Target, an AraC effector-binding domain-containing protein from Bacillota: MRYVVEEKGAFQVLGIRMTTPYGGGTWSVVKSDGTNEKMKAISGSFFDLGLCFGFQEDGSNDYMCAVLWDGPEVEGFVTYEYPPATWLIFQAKGKISDNVLGNLWQQINPEFLPQSQYEKCGLPTIEKYVLWNEAEDLGEVEVWIPVKY

Starting minibinder, 74 residues: SEKLEELGRLFRRGARLHLDFMETMLKLIERLAESGELEQAASLARDAQVAVQHFQQFIERWQFRFEQEIAREQ

Predicted starting complex, target first:
């Protein structure tokens, strides 16, 4: 499994955080209600990060669509601040139709992490959409996992 | 039983979340259609099909959980 270990200083993100009944619900909303376009206008970028805060016992998913942000507060959006941390960064390229992101998670969670020296530190993991071209069926994604060593 | 009552509460919370989200999607589809954004409305309608599939899977999981607990308590 190919990955990079990176020490990152503190940083923050700006976006929309929702509780939805399944994975992908927050993306469906922000792509459809004009918010993705508003983010582009404000930051120069469409949402390209997803913060995974976790699933609850009732199946709900706490998730934030976001961009990196070092600017002021923006009405209608929320921020989340990460402290300095050690990050594992995994990447994959492949067909969106083959579930490139889901396949990456399947290699990380049940295979790599249990046998590694790393332990998740409780901060939300990040899904980064480096390239997501539905017309060409091409995805390039990263999974960022904050760990303690 | 206390276990069946707990399962009922968890089921109701999850079901409410699914139904509330479907209503949110319906309202968004309606607004897109009213504004003439028909391709985007159609795209969100396809997302709604995915949401329905997830709700069906949720019901199936809970039907199984209720049946198991009922059998265990008999």
């Amino acid at each position: 499994m190919r990955y990079v270990v990176e020490e990152k200083g503190a940083f923050q993100v700006l976006g929309i955080r929702m509780t939805t009944p399944y994975g992908g619900g927050t993306w469906s909303v922000v792509k459809s209600d004009g918010t993705n376009e508003k983010m582009k206008a404000i930051s120069g970028s469409f949402f390209d990060l997803g913060l995974c805060f976790g699933f609850q016992e009732d199946g709900s998913n706490d998730y934030m669509c976001a961009v990196l942000w070092d600017g002021p507060e923006v009405e209608g959006f929320v921020t989340y601040e990460y402290p300095p941390a050690t990050w594992l960064i995994f990447q994959a390229k492949g067909k969106i139709s083959d579930n490139v992101l889901g396949n990456l998670w399947q290699q990380i969670n049940p295979e790599f992490l249990p046998q590694s020296q790393y332990e998740k530190c409780g901060l939300p993991t990040i899904e980064k959409y480096v390239l997501w071209n539905e017309a060409e069926d091409l995805g390039e994604v990263e999974v960022w996992i904050p760990v303690k060593y | 039983s206390e276990k069946l009552e707990e399962l009922g509460r968890l089921f109701r919370r999850g079901a409410r979340l699914h139904l509330d989200f479907m209503e949110t999607m319906l309202k968004l589809i309606e607004r897109l259609a009213e504004s003439g954004e028909l391709e985007q409305a159609a795209s969100l309608a396809r997302d709604a099909q995915v949401a329905v599939q997830h709700f069906q899977q949720f019901i199936e999981r809970w039907q199984f959980r209720f049946e198991q607990e009922i059998a265990r308590e008999q």

Every structure and binding outcome described here was computed rather than measured.

The first variant was F21Y+L28Q+L44S. On binder helix 1, F21 lay against target T20, P21, Y22, G25 and V29, and L28 against target V29 and D33; on helix 2, L44 touched target S32. Against the starting design, predicted binding was far worse. The variant could not be placed reliably, probably because three hydrophobic contacts had become more polar at once, and the start remained the incumbent.

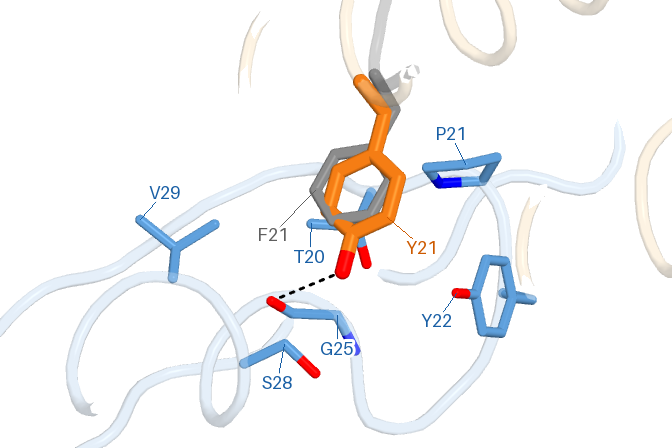
F21Y beside target T20, P21, Y22, G25 and V29, with the old side chain gray, the new one orange and target residues blue. Dashes in these pictures mark polar contacts in a single prediction; the text goes by what most predictions agree on, which may be fewer bonds.

Next came L10N+Q40W. Binder L10 rested on target E57, and binder Q40 hydrogen-bonded to the backbone of target K31. Once these changes were made, the modelled interaction was undermined. N10 touched target E57 and D58, W40 lay against target S32, and binder L28 lost target V29. Giving up the backbone hydrogen bond may have been part of the cost.

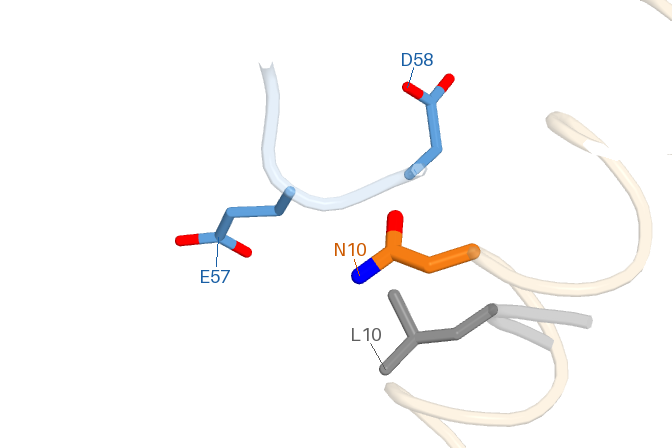
L10N beside target E57 and D58.

H18M+H54V replaced the binder histidines that touched target P21 and Y22, respectively. Computed binding was worse than the incumbent's. No dependable pose emerged, though flat side chains may suit those two target rings better than methionine and valine do.

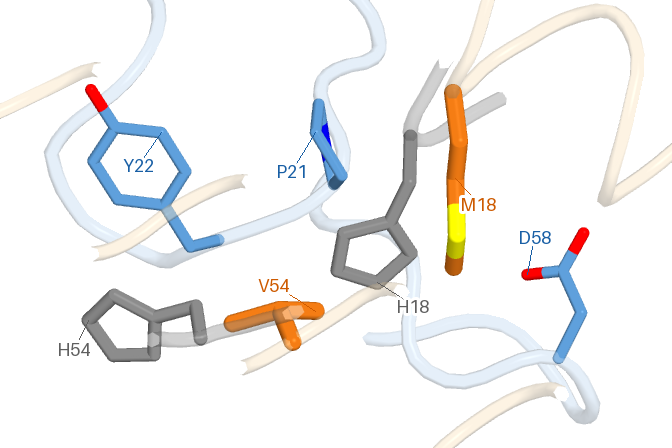
H18M+H54V near target P21, Y22 and D58.

F21W+L44T enlarged the binder ring facing target T20 through Y22, G25 and V29, and shortened the leucine on target S32. For binding, this was predicted to make the variant far inferior to the incumbent. Its placement was uncertain; tryptophan may have been too bulky, and threonine offered less nonpolar surface.

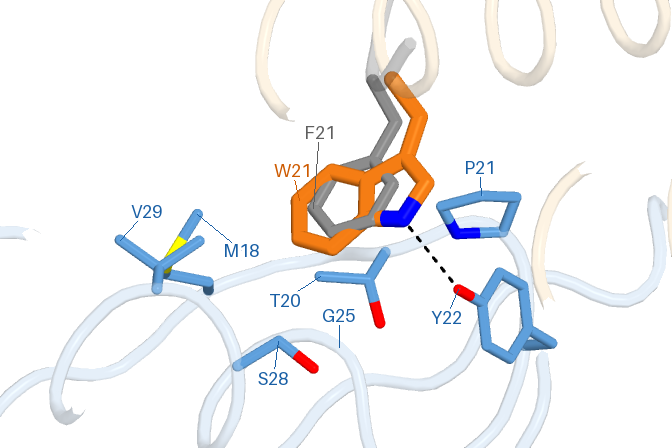
F21W among target T20, P21, Y22, G25 and V29.

F21Y+L28K changed the same phenylalanine along with the leucine over target V29 and D33. The modelled complex bound far less tightly than the incumbent. There was no trustworthy pose to inspect, but burying a hydroxyl and a charge where nonpolar groups had been would plausibly be costly.

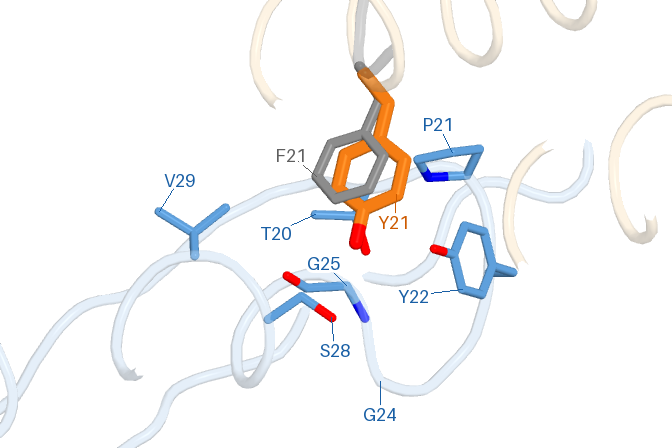
F21Y, laid onto the earlier design's pose, near target T20, P21, Y22, G25 and V29.

In L10A+L32F, the first binder leucine had contacted target E57, while the second only grazed target S32. The predicted effect on binding was negative. With the geometry unresolved, either lost contact at binder position 10 or added bulk at 32 could have been responsible.

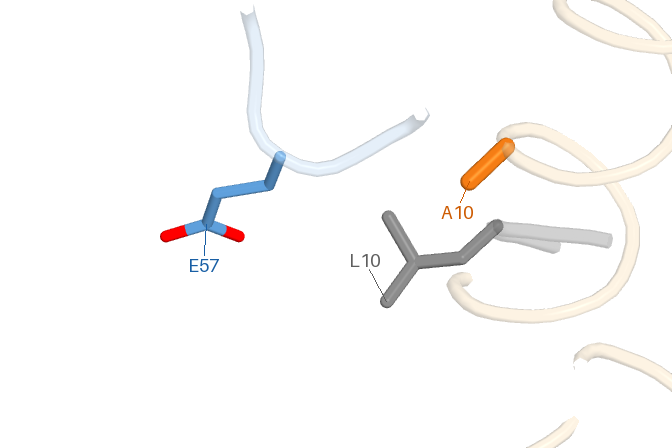
L10A beside target E57.

F21K+L44M+D47Y altered the binder's ring near target P21 and Y22, its leucine on target S32, and the aspartate hydrogen-bonded to target S28. Compared with the incumbent, computed binding was far worse. No clear binding mode appeared. A charge in a closely packed site and removal of the aspartate's hydrogen bond were both likely liabilities.

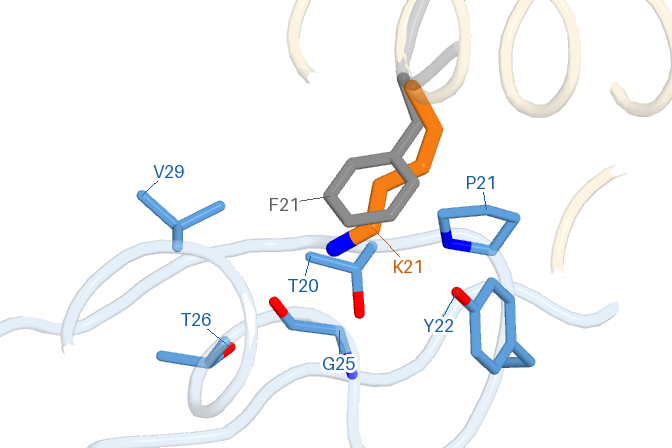
F21K, overlaid on the earlier design's pose, among target T20, P21, Y22, G25 and V29.

L17P changed a single helix 1 residue, which sat against target T20, P21 and S60. With it in place, the predicted interaction was severely weakened. The binder found no settled position. Proline lacks a backbone amide hydrogen, so it probably distorted the helix within the contact face.

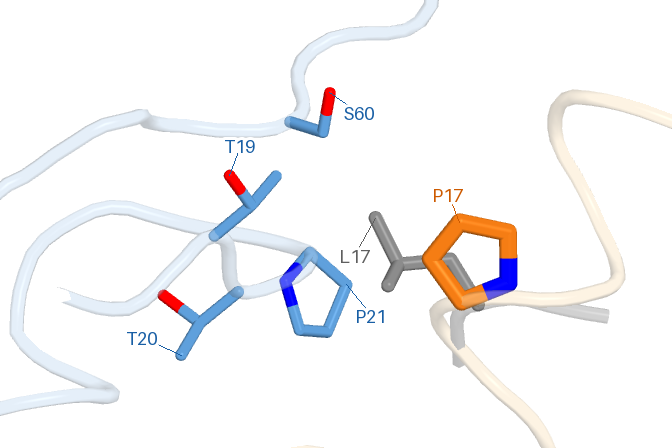
L17P near target T19, T20, P21 and S60.

L17I swapped that same leucine, against target T20, P21 and S60, for its isomer. Predicted binding was better than the incumbent's, and the change was carried forward. I17 kept those partners, and binder R13 gained contact with target D58. Branching nearer the backbone may have seated the helix more favorably while preserving its hydrophobic character.

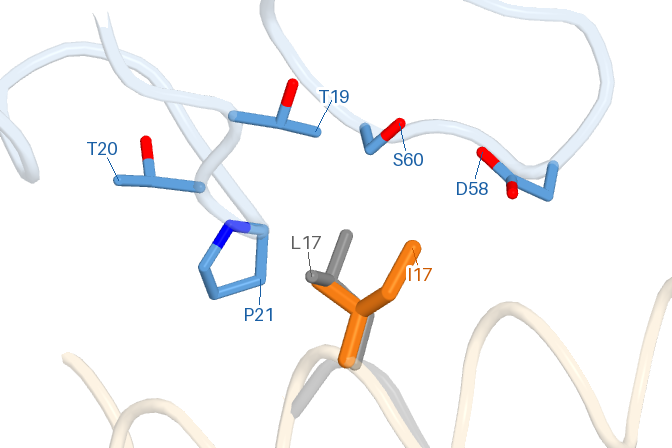
L17I near target T19, T20, P21, D58 and S60.

On that background came L10K+F21I. Binder L10 now touched both target E57 and D58, and F21 still covered target T20 through Y22, G25 and V29. As a binder, the variant was predicted to be far inferior to the incumbent. It gave no reliable pose. Isoleucine's branched shape may have fitted poorly here, though its effect could not be separated from the lysine's.

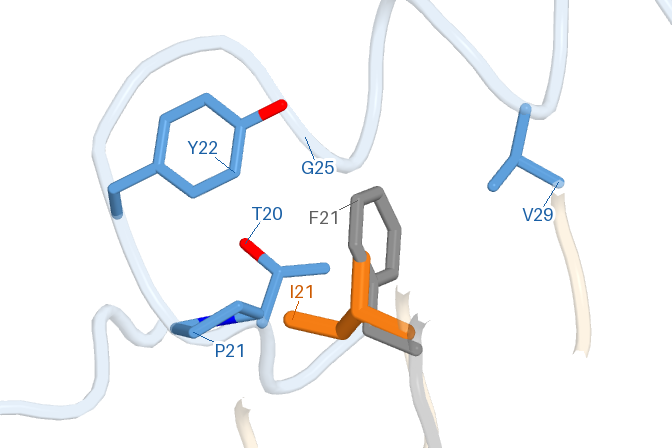
F21I, superimposed on the earlier design's pose, beside target T20, P21, Y22, G25 and V29.

L10K+F21N replaced the same two binder residues, this time putting a small amide opposite target P21 and Y22. This complex was expected to bind far less tightly than the incumbent. Its arrangement stayed uncertain. Asparagine probably supplied too little nonpolar surface, but the shared L10K also remained a suspect.

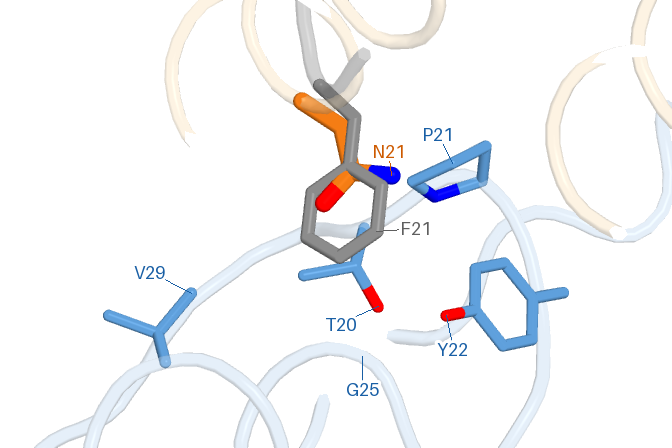
F21N beside target T20, P21, Y22, G25 and V29.

H18W+L44E changed the binder histidine on target P21 and the leucine on target S32. The computed effect on binding was strongly negative. No convincing complex formed in the prediction; glutamate may have been costly to shield from water, or the indole too large.

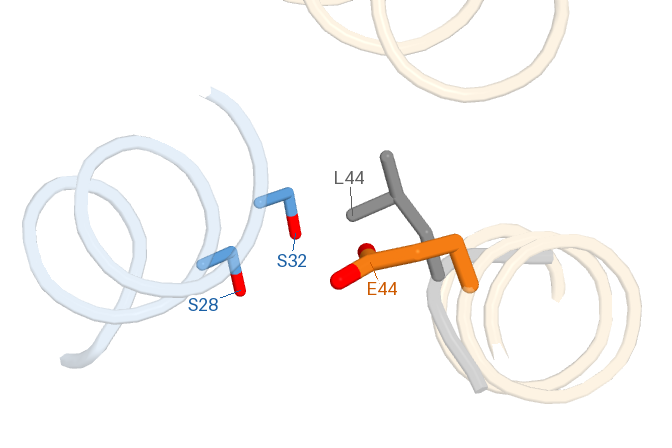
L44E, laid onto the earlier design's pose, near target S28 and S32.

F21N+D47M+V50Y removed the binder ring near target Y22 and the aspartate bonded to target S28, and replaced a valine with no consistent target contact. Set against the incumbent, predicted binding was far worse. The pose was undetermined, but losing nonpolar packing and a hydrogen bond together was a reasonable explanation.

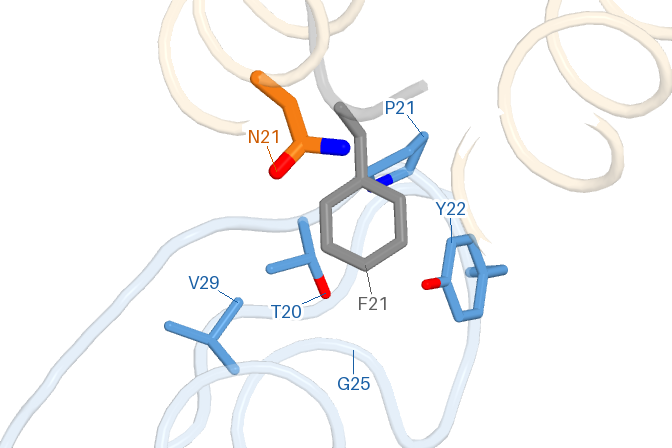
F21N among target T20, P21, Y22, G25 and V29.

In H18Y+H54R+W62N, the binder histidines had touched target P21 and Y22, while W62 had no regular partner on the target. Once the changes were made, the modelled interaction was strengthened, and this became the incumbent. Y18 and R54 kept the histidines' partners, and N62 made no lasting contact. Binder I17 traded target P21 for T19, binder D47 and V50 gained packing with target S28 and Y22, respectively, and binder F21 lost target V29. This suggested a shift in seating that could not be credited to any one change.

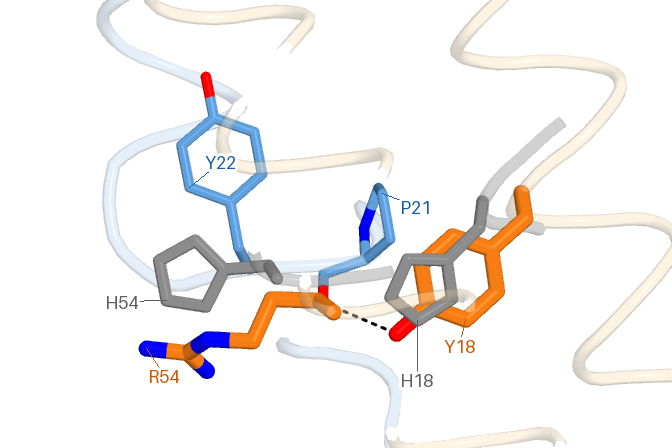
H18Y+H54R beside target P21 and Y22.

E6K+R54H reversed the charge of a binder glutamate close to target E57 and restored histidine where arginine had touched target Y22. Computed binding was better than the incumbent's, and both changes were kept. K6 formed a salt bridge with target E57 and H54 stayed on target Y22, although binder R13 lost a salt bridge to target D58. Turning repulsion into attraction was the likeliest benefit, but E6K was not tested alone.

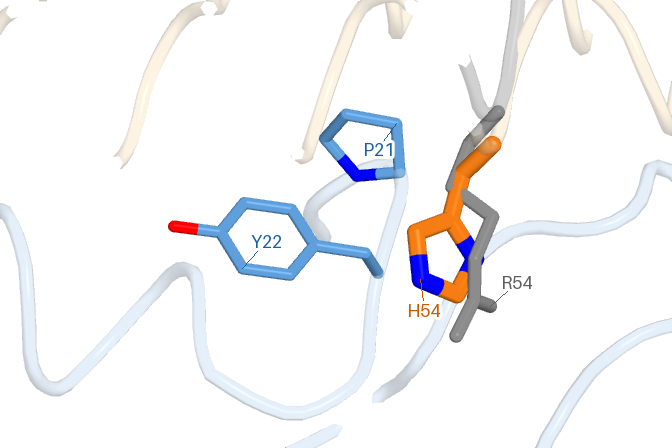
R54H beside target P21 and Y22.

L10R+L32N replaced the binder leucine lying on target E57 and D58 and the one that brushed target S32. In predicted binding, the variant was inferior to the incumbent. R10 kept both partners and formed a salt bridge with target E57, while N32 hydrogen-bonded to the backbone of target S32. Binder R13 regained its bridge to target D58, and binder L28 and Q40 picked up target S32. However, binder K6 lost its bridge to target E57, and binder L44 and F58 lost target S28 and G59, respectively. R10 may simply have competed with K6, so that the new polar contacts did not repay the losses.

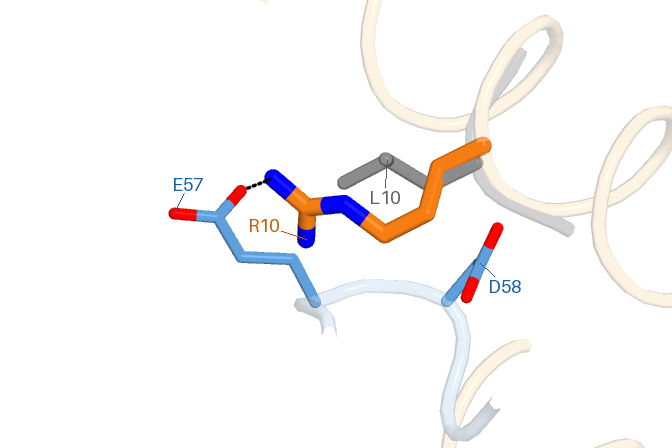
L10R beside target E57 and D58.

Y18H+F21L restored histidine where binder Y18 touched target P21, and put leucine in place of the ring against target T20, P21, Y22 and G25. The complex was predicted to bind more tightly than the incumbent, so the pair was carried forward. H18 kept target P21, and L21 held target P21, Y22 and G25. Binder R13 bridged to target D58, I17 regained target P21, and T24 reached target V29. Meanwhile, binder M25 lost target S28, and binder V50 and A51 lost target Y22. A smaller hydrophobic residue may have let helix 1 settle better, though Y18H could also have contributed.

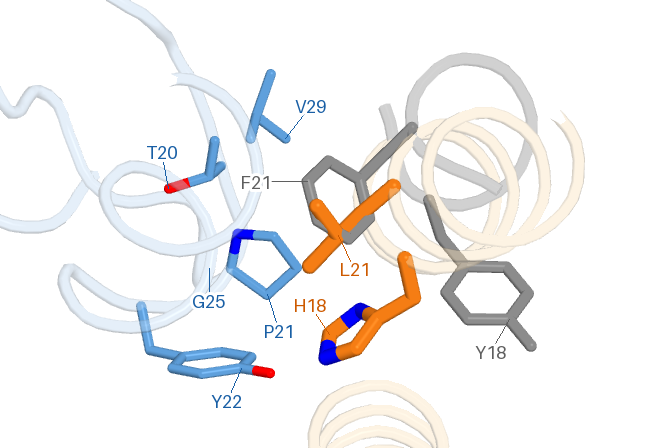
Y18H+F21L among target T20, P21, Y22, G25 and V29.

L10H+G14K changed the binder leucine on target E57 and D58 and a glycine in only glancing contact with target D58. The predicted effect on binding was strongly negative. The binder could not be positioned with confidence. Despite the nearby acids, there may have been no room for lysine, and histidine may have substituted poorly for leucine.

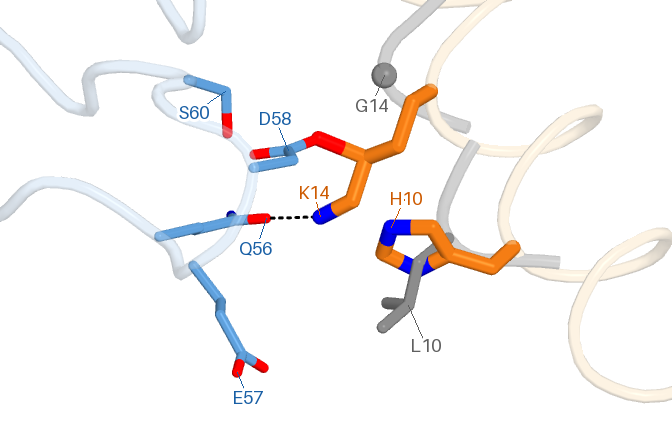
L10H+G14K near target Q56, E57, D58 and S60.

The best design overall was the Y18H+F21L variant, which differed from the start by E6K+L17I+F21L+W62N. Its predicted binding was far better than the start's, and its interface was modelled with confidence.

Final sequence: SEKLEKLGRLFRRGARIHLDLMETMLKLIERLAESGELEQAASLARDAQVAVQHFQQFIERNQFRFEQEIAREQ

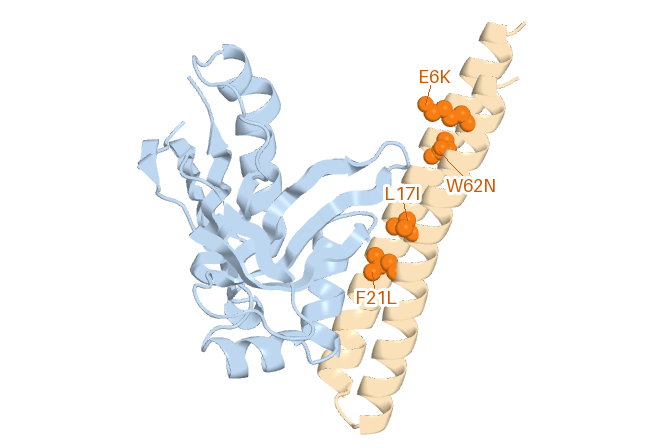
The whole final complex, with the target pale blue, the binder pale orange and side chains that differ from the start as orange spheres.

For this target, the predictions favored medium-sized aliphatic side chains along binder helix 1: I17 against target T19, T20, P21 and S60, L21 against target P21, Y22 and G25, and L28 over target V29, S32 and D33, with binder T24 also meeting target V29. At the target's acidic E57 and D58 loop, they favored leucine at binder position 10, flanked by positive partners at 6 and 13. Binder histidines 18 and 54 suited target P21 and Y22, although tyrosine and arginine were accommodated there. On helix 2, the favored arrangement kept L44 on target S32, between hydrogen bonds from binder Q40 to the target K31 backbone and from binder D47 to target S28.

The clearest thing to avoid was proline at binder position 17. More tentatively, since these changes came in combinations, the predictions disfavored an acid at binder position 6, replacing L10, polar residues at 28 or 44, losing the hydrogen bonds at 40 and 47, and polar, oversized or beta-branched side chains at 21.